Q: A phenylalanine juts from a helix at the edge of this site. Whose surface is it, and what sits against it?

A: It belongs to the immunity protein Imm1 from Microbacteriaceae, possibly just one domain of it, and faces an 82-residue helical minibinder. All structures and binding effects here are computed, not measured.

Q: The target sequence is: MDVREYRDALRSVLESTEAETLRRLGLISRAAAEADIEEIVLDLFVDDDAEGPFDVWARFEGESVFVTQQRLGDERQLVDVVWTESGWEPPVPDRPSGWTRADLQEALVDVVAEWLTALLPTGAADRVWVLQTPDGEIDPRELRRPGRT

The starting binder is: NSKKERKLDAILRLLRKLRKSKDDDRKDKLASRIIELLRELAEDGIPLDEEEYEFLRREVGDNEILQEELEELFEEMQEAAR

Structure prediction before any mutation:
Amino acid sequence: MDVREYRDALRSVLESTEAETLRRLGLISRAAAEADIEEIVLDLFVDDDAEGPFDVWARFEGESVFVTQQRLGDERQLVDVVWTESGWEPPVPDRPSGWTRADLQEALVDVVAEWLTALLPTGAADRVWVLQTPDGEIDPRELRRPGRT
Amino acid sequence: NSKKERKLDAILRLLRKLRKSKDDDRKDKLASRIIELLRELAEDGIPLDEEEYEFLRREVGDNEILQEELEELFEEMQEAAR
Repeated sequence: MDVREYRDALRSVLESTEAETLRRLGLISRAAAEADIEEIVLDLFVDDDAEGPFDVWARFEGESVFVTQQRLGDERQLVDVVWTESGWEPPVPDRPSGWTRADLQEALVDVVAEWLTALLPTGAADRVWVLQTPDGEIDPRELRRPGRT
Repeated sequence: NSKKERKLDAILRLLRKLRKSKDDDRKDKLASRIIELLRELAEDGIPLDEEEYEFLRREVGDNEILQEELEELFEEMQEAAR
């Protein structure tokens, strides 16, 4: 599977979760407004083994993750990949042969950032949304809807 | 502290996956990774206050290995703070 095929397959899986993702983004945005949060951080966790391919978790800069967890619970997670009897659900594509973890992370950041930017709720521009990795291996990416061209 | 919040968030994420897992091999791997992250907090000198500790204990639930590890780390953190 080449890079384009991987990205297309990943995008298709992410799109299958769109309705739930939109609902959770709305909840996260509303919670941020209620707490007067200026920056929402979306942490992309990338795993190397059978623990899971990746996850996206929202937190609020300036607020304890424990407070945020009490307010939002599991709904601050945007892509809930779980192991089932039939494999990963949603069925995210496997890392292509010969890819390093860094190659996988770069592809995930690119696809996820583009996908989530398109889903940001109305009023999202009132706050800064940043996609990053917890280890800081990739420069943080601000999610902003570009001017339509 | 941004570093503290990112590590705690990673731990909470893994604890959720551990609670949802029904596969013993995956549970063992998840628990080992959580212990690794907890040890990194201690090695970095990142303190947990009592409220944070109690929250983590609730999230750990009935996992005896993790409960013991968390208690040991919190005691070490409290002693180091003196």

How do they meet?

A: The binder's first helix crosses the target's strand residues Phe45 and Trp57, among several aspartates. Its second helix reaches the target's loops, and its first and third flank that phenylalanine, Phe66. Each mutant is made from, and compared with, the incumbent, the best design so far.

Q: What do Asp9Glu and Arg13Tyr do in the first helix?

A: The mutant ranks worse. Glu9 keeps the salt bridge to target Arg76 but remains near the like-charged Asp43. Tyr13 still lies against target Phe45 and Trp57, without arginine's bridges to Asp47 and Asp55. Either mutation could be responsible.

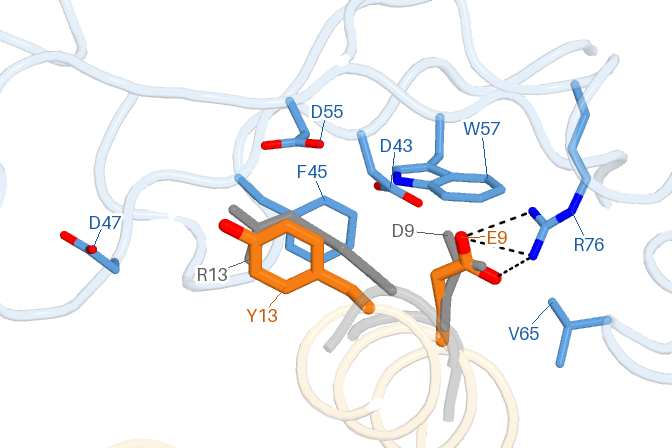
Asp9Glu and Arg13Tyr near target Phe45, Trp57 and Arg76, with old side chains gray, new ones orange and target residues blue. Here and below, any dashes link polar atoms that lie close in one sampled model; only those that persist from model to model count as bonds in the text.

Q: And Lys17Tyr in the first helix, with Leu30Ala in the second?

A: Predicted binding is essentially unchanged. Lys17 gives up its bridge to target Asp55 and its hydrogen bond to the Val81 backbone, and position 30 leaves target Glu51. These contacts appear dispensable, and the starting design stays.

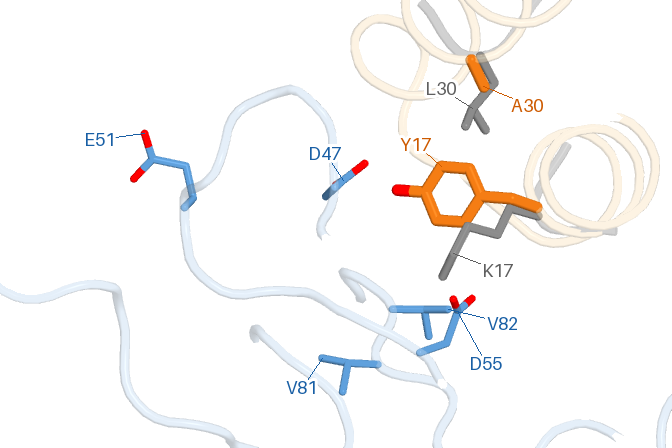
Lys17Tyr and Leu30Ala with target Glu51, Asp55 and Val81.

Q: What about Leu12Ala with Lys17Asp?

A: Together they are predicted to impair binding severely. No reliable bound arrangement emerges, so explanations are tentative. Alanine has less reach than the first-helix leucine that touches target Phe66, and Asp17 would bring negative charge toward target Asp55.

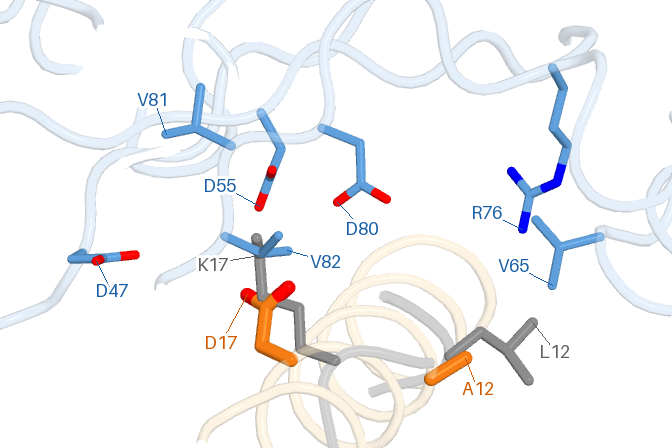
Lys17Asp and Leu12Ala with target Asp55, Val65 and Val81.

Q: How do Arg6Leu and Leu12Trp fare?

A: They rank about level with the incumbent. In the first helix, Leu6 still touches target Pro134, shedding both a backbone hydrogen bond and the like-charge approach to Arg59. Trp12 spreads over target Val65, Phe66 and Gln69, but binder Leu8 and Leu56 lose Phe66, so gains and losses may cancel.

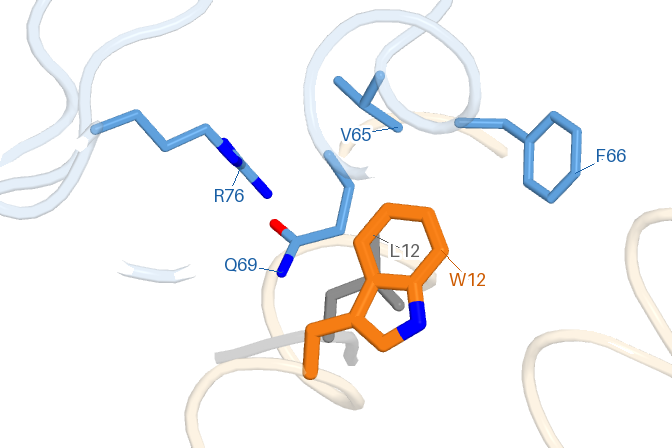
Leu12Trp beside target Val65, Phe66 and Gln69.

Q: Take Leu12Glu, with Phe55Tyr in the third helix.

A: Predicted binding hardly moves. Glu12 trades target Phe66 for Gln69, while Tyr55 keeps Phe66 and Gln70 but leaves Gln69. A hydrophobic residue at binder position 12 is apparently not essential here.

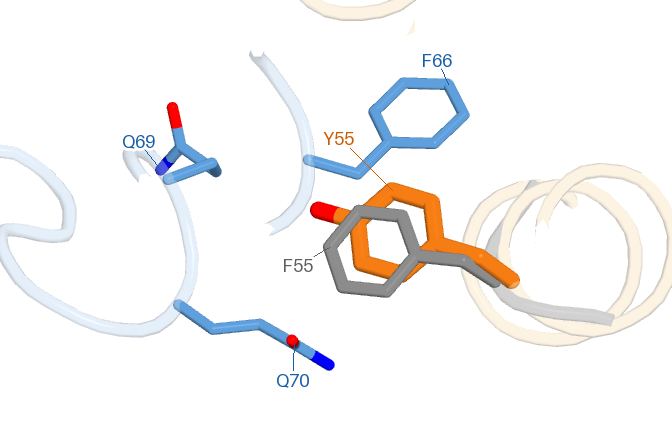
Phe55Tyr with target Phe66, Gln69 and Gln70.

Q: What follows from Glu5Asp and Phe55Val?

A: The ranking is about the same. The shorter Asp5, early in the first helix, touches target Val65 but loses the hydrogen bond to its backbone. Val55 retains only target Phe66, suggesting that this position can do without a ring.

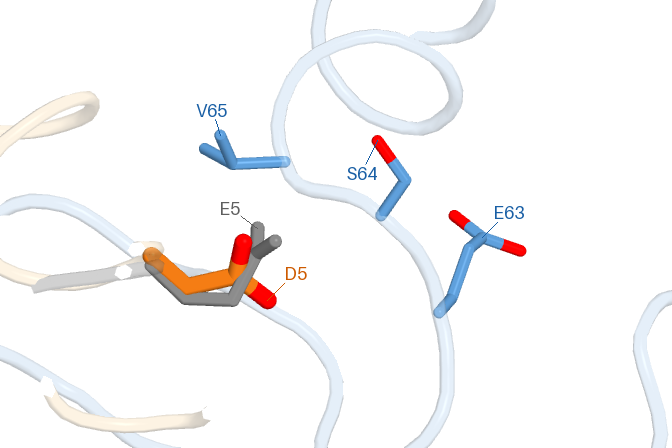
Glu5Asp near target Glu63, Ser64 and Val65.

Q: And Arg13Ile with Phe55Lys?

A: Again, predicted binding is much the same. Ile13 loses arginine's salt bridges but still covers target Phe45, Asp55 and Trp57, so nonpolar contact may be what counts there. Lys55 touches only target Phe66, and binder Arg26 and Lys29 gain bridges to target Glu51 and Asp49.

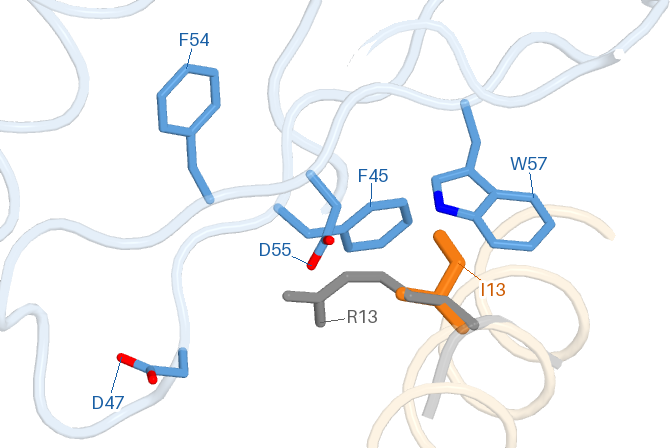
Arg13Ile against target Phe45, Asp55 and Trp57.

Q: What happens with Leu12Trp and, in the third helix, Glu52Leu?

A: This mutant ranks far worse, and its placement is too uncertain to read contacts from. Both original residues touch target Phe66. Since Trp12 is tolerated alongside Leu6, suspicion falls on losing Glu52, or on the combination.

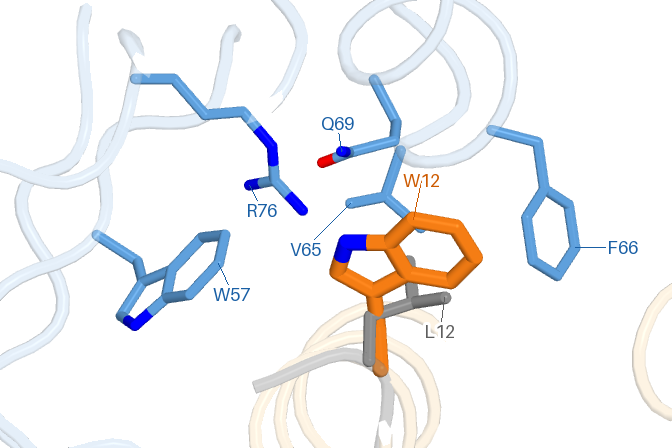
Leu12Trp with target Val65, Phe66 and Gln69.

Q: How about Lys17Gly, with Arg26Lys in the second helix?

A: Predicted binding is reduced. Arg26 lies against target Trp83 and Trp88 and hydrogen-bonds to the Ala50 backbone, whereas lysine only grazes that region. Gly17 loses its target contacts, but so does the tolerated Tyr17. Glycine's tendency to loosen helices, or the loss of arginine's flat guanidinium, is a likelier cause.

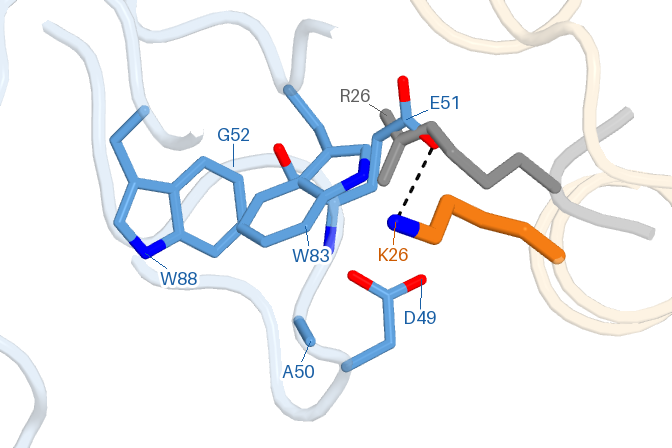
Arg26Lys near target Ala50, Trp83 and Trp88.

Q: What of Ser2Arg and Arg33Gln?

A: The pair ranks better and becomes the incumbent. Position 2, at the start of the first helix, has no lasting target contact before or after. In the second helix, position 33 swaps a faint touch of target Glu51 for one of Asp48. The contacts do not explain the gain.

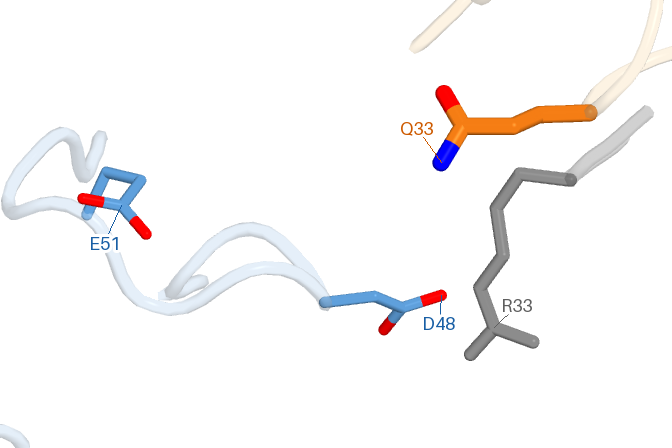
Arg33Gln near target Asp48 and Glu51.

Q: What do Asp9Ser and the third-helix mutation Leu56Tyr bring?

A: Predicted binding is sharply reduced. Ser9 replaces the bridge to target Arg76 with a hydrogen bond and leaves Trp57 and Val65. Tyr56 and binder Leu12 both lose target Phe66, so the bulky tyrosine may disturb the packing around that ring.

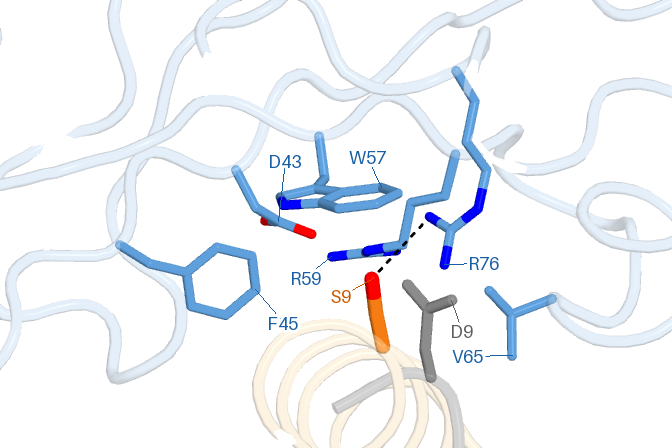
Asp9Ser with target Trp57, Val65 and Arg76.

Q: And Glu52Lys with Phe55Tyr?

A: They rank far below the incumbent. Both new residues still touch target Phe66, though Tyr55 leaves Gln70 and binder Leu12 loses Phe66. Tyr55 is tolerated in an earlier mutant, which points toward the charge reversal at position 52.

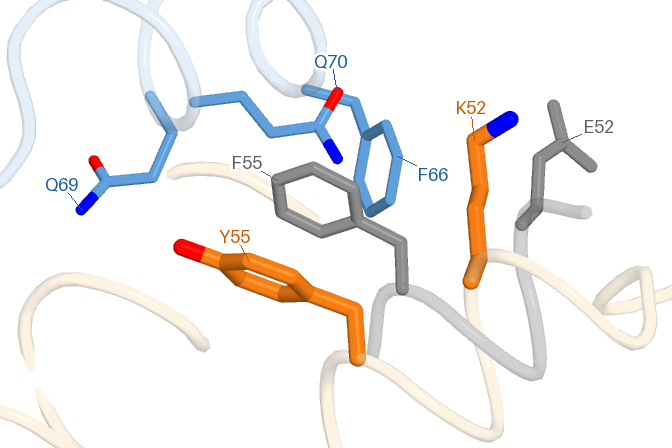
Phe55Tyr and Glu52Lys around target Phe66, Gln69 and Gln70.

Q: How does Leu12Val with Glu52Leu compare?

A: It is predicted to impair binding greatly. Leu52 keeps touching target Phe66, but Val12 reaches only Gln69, and binder Leu56 also slips off Phe66. Every replacement of Glu52 accompanies a large loss, so it may help position the helices, although it is never mutated alone.

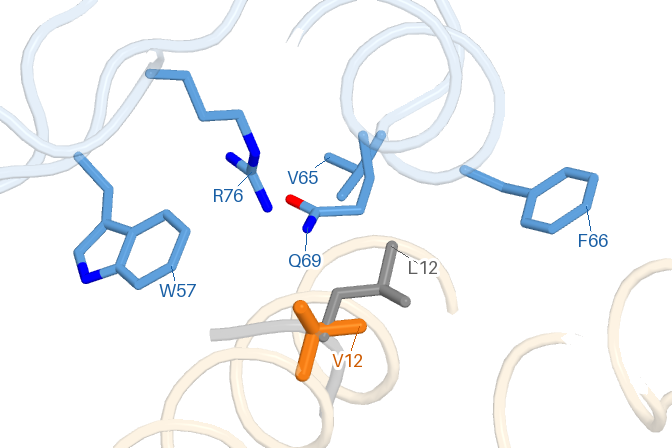
Leu12Val near target Val65, Phe66 and Gln69.

Q: What about Arg16Trp, in the first helix, with Phe55Tyr?

A: This mutant ranks worse. Trp16 touches target Trp57, Gln77, Asp80 and Val82 but cannot form arginine's bridge to Asp80, and binder Arg19 loses its bridge to target Asp74. Tyr55 retains only Phe66. The large indole may fit this polar patch poorly.

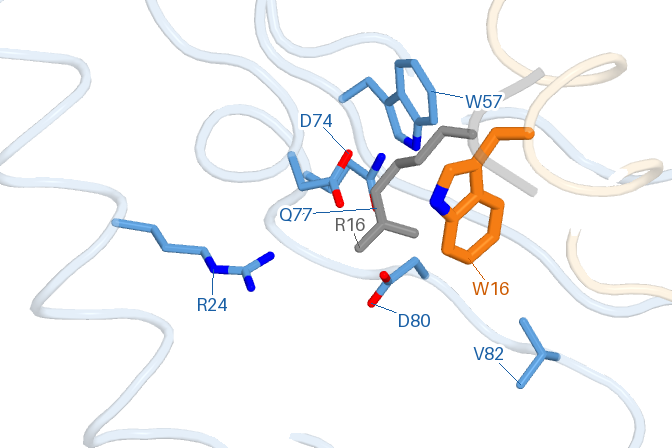
Arg16Trp among target Trp57, Asp74, Gln77 and Asp80.

Q: And Asp9Ala with Phe55Gln?

A: Predicted binding is improved, and both mutations carry forward. Ala9 merely brushes the target, giving up the Arg76 bridge but removing an acid from beside Asp43. Gln55 keeps target Phe66, while binder Arg2 reaches target Glu61, and Arg13 and Lys17 bridge to Asp47. Charge relief may help, but Ser9 offers it too, in a far worse mutant. Alanine's preference for helices, or the partner mutations, could make the difference.

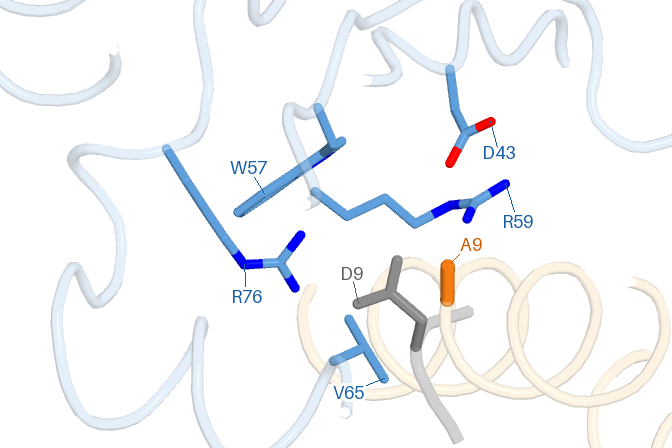
Asp9Ala near target Asp43, Arg59, Val65 and Arg76.

Q: What comes of Arg13Ile with Arg16His?

A: The mutant ranks better and takes over as incumbent. Ile13 covers target Phe45, Asp55 and Trp57, and His16 rests against Trp57, although both arginines' salt bridges disappear. Binder Leu14 gains target Phe45, and Lys17 switches its bridge from Asp47 to Asp55. Compact side chains may let the helix settle onto the aromatic rings. Ile13 brings no gain in its earlier pairing, so neither mutation earns sole credit.

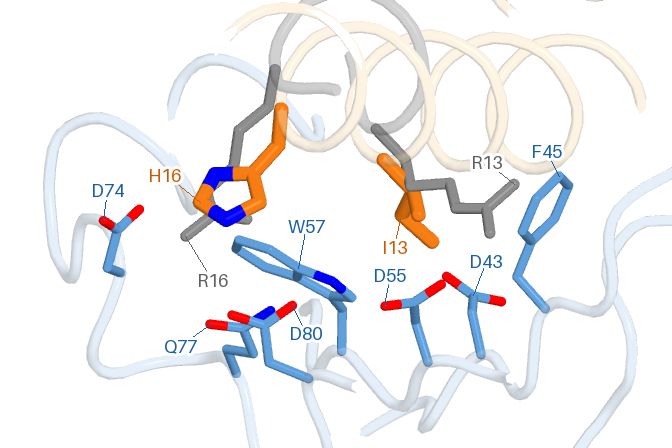
Arg13Ile and Arg16His with target Phe45, Asp55, Trp57 and Asp80.

Q: How do Leu12Phe and Leu14Tyr fare in the first helix?

A: Predicted binding is reduced. Phe12 adds target Gln69 to Val65 and Phe66, and Tyr14 keeps Phe45. In the second helix, however, Arg26 loses target Trp83 and Gln33 loses Asp48, suggesting that the added bulk shifts the binder.

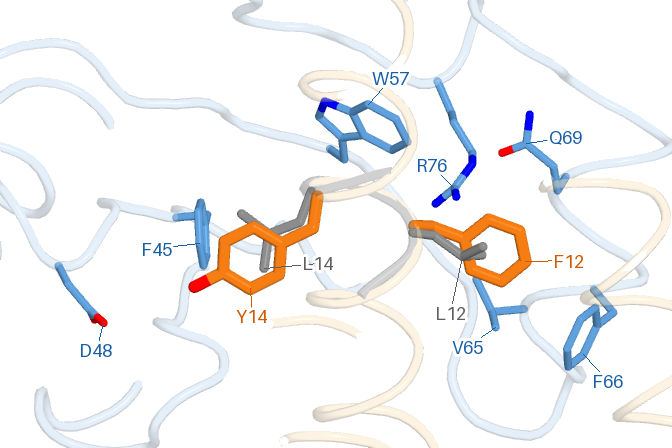
Leu12Phe and Leu14Tyr with target Phe45, Asp48, Val65 and Phe66.

Q: And Leu12Phe with Glu36Lys, in the second helix?

A: They rank about level, so the incumbent stays. Phe12 again adds target Gln69, and Lys36 removes a like-charge approach to target Asp48 while scarcely reaching it. This makes Tyr14 the likelier cause of the previous loss.

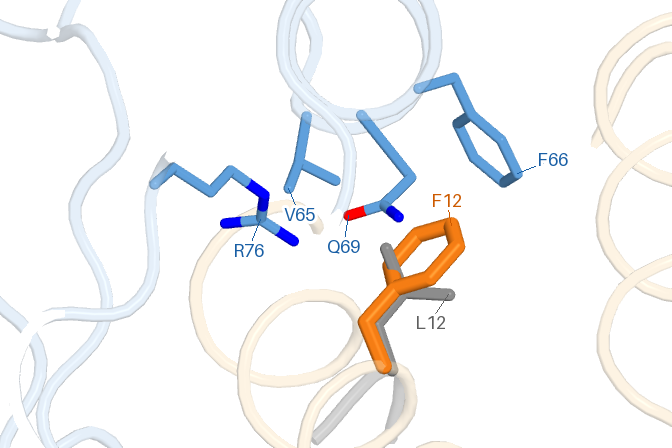
Leu12Phe beside target Val65, Phe66 and Gln69.

Q: Which design is best overall?

A: The one carrying Ser2Arg, Asp9Ala, Arg13Ile, Arg16His, Arg33Gln and Phe55Gln. It ranks far better than the start, with a confidently predicted interface. Its sequence is: NRKKERKLAAILILLHKLRKSKDDDRKDKLASQIIELLRELAEDGIPLDEEEYEQLRREVGDNEILQEELEELFEEMQEAAR

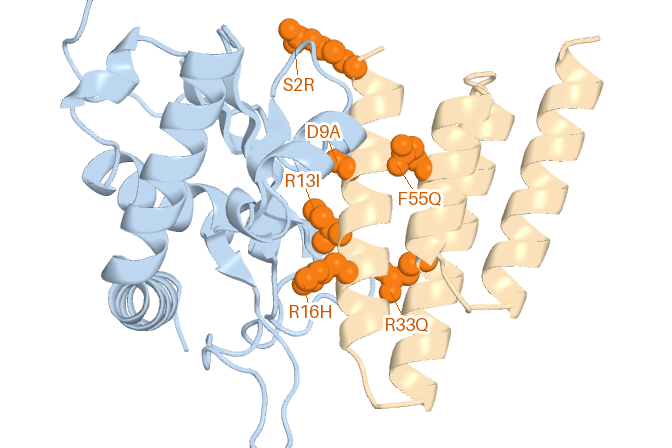
The final complex, with the target pale blue, the binder pale orange and side chains that differ from the start as orange spheres.

Q: What does this target want from a binder?

A: The predictions favor covering two aromatic patches. Binder Ala10, Ile13 and Leu14 meet target Phe45, with Ile13 and His16 against Trp57, so compact, largely nonpolar side chains suit this face, alongside a small Ala9. Binder Leu8, Leu12, Glu52, Gln55 and Leu56 surround target Phe66. Positions 12 and 55 accept varied chemistry, whereas Glu52 and Leu56 look worth keeping.

Around the edge, the favored design pairs binder Arg2, Lys17, Lys20 and Lys29 with target Glu61, Asp55, Asp80 and Asp49, and lays Arg26 against Trp83. Though every mutation comes paired, the predictions argue against replacing Glu52, bulky rings at 14, 16 or 56, alanine or valine at 12, and aspartate or glycine at 17. They favor a close fit over the aromatic rings, even at the cost of salt bridges.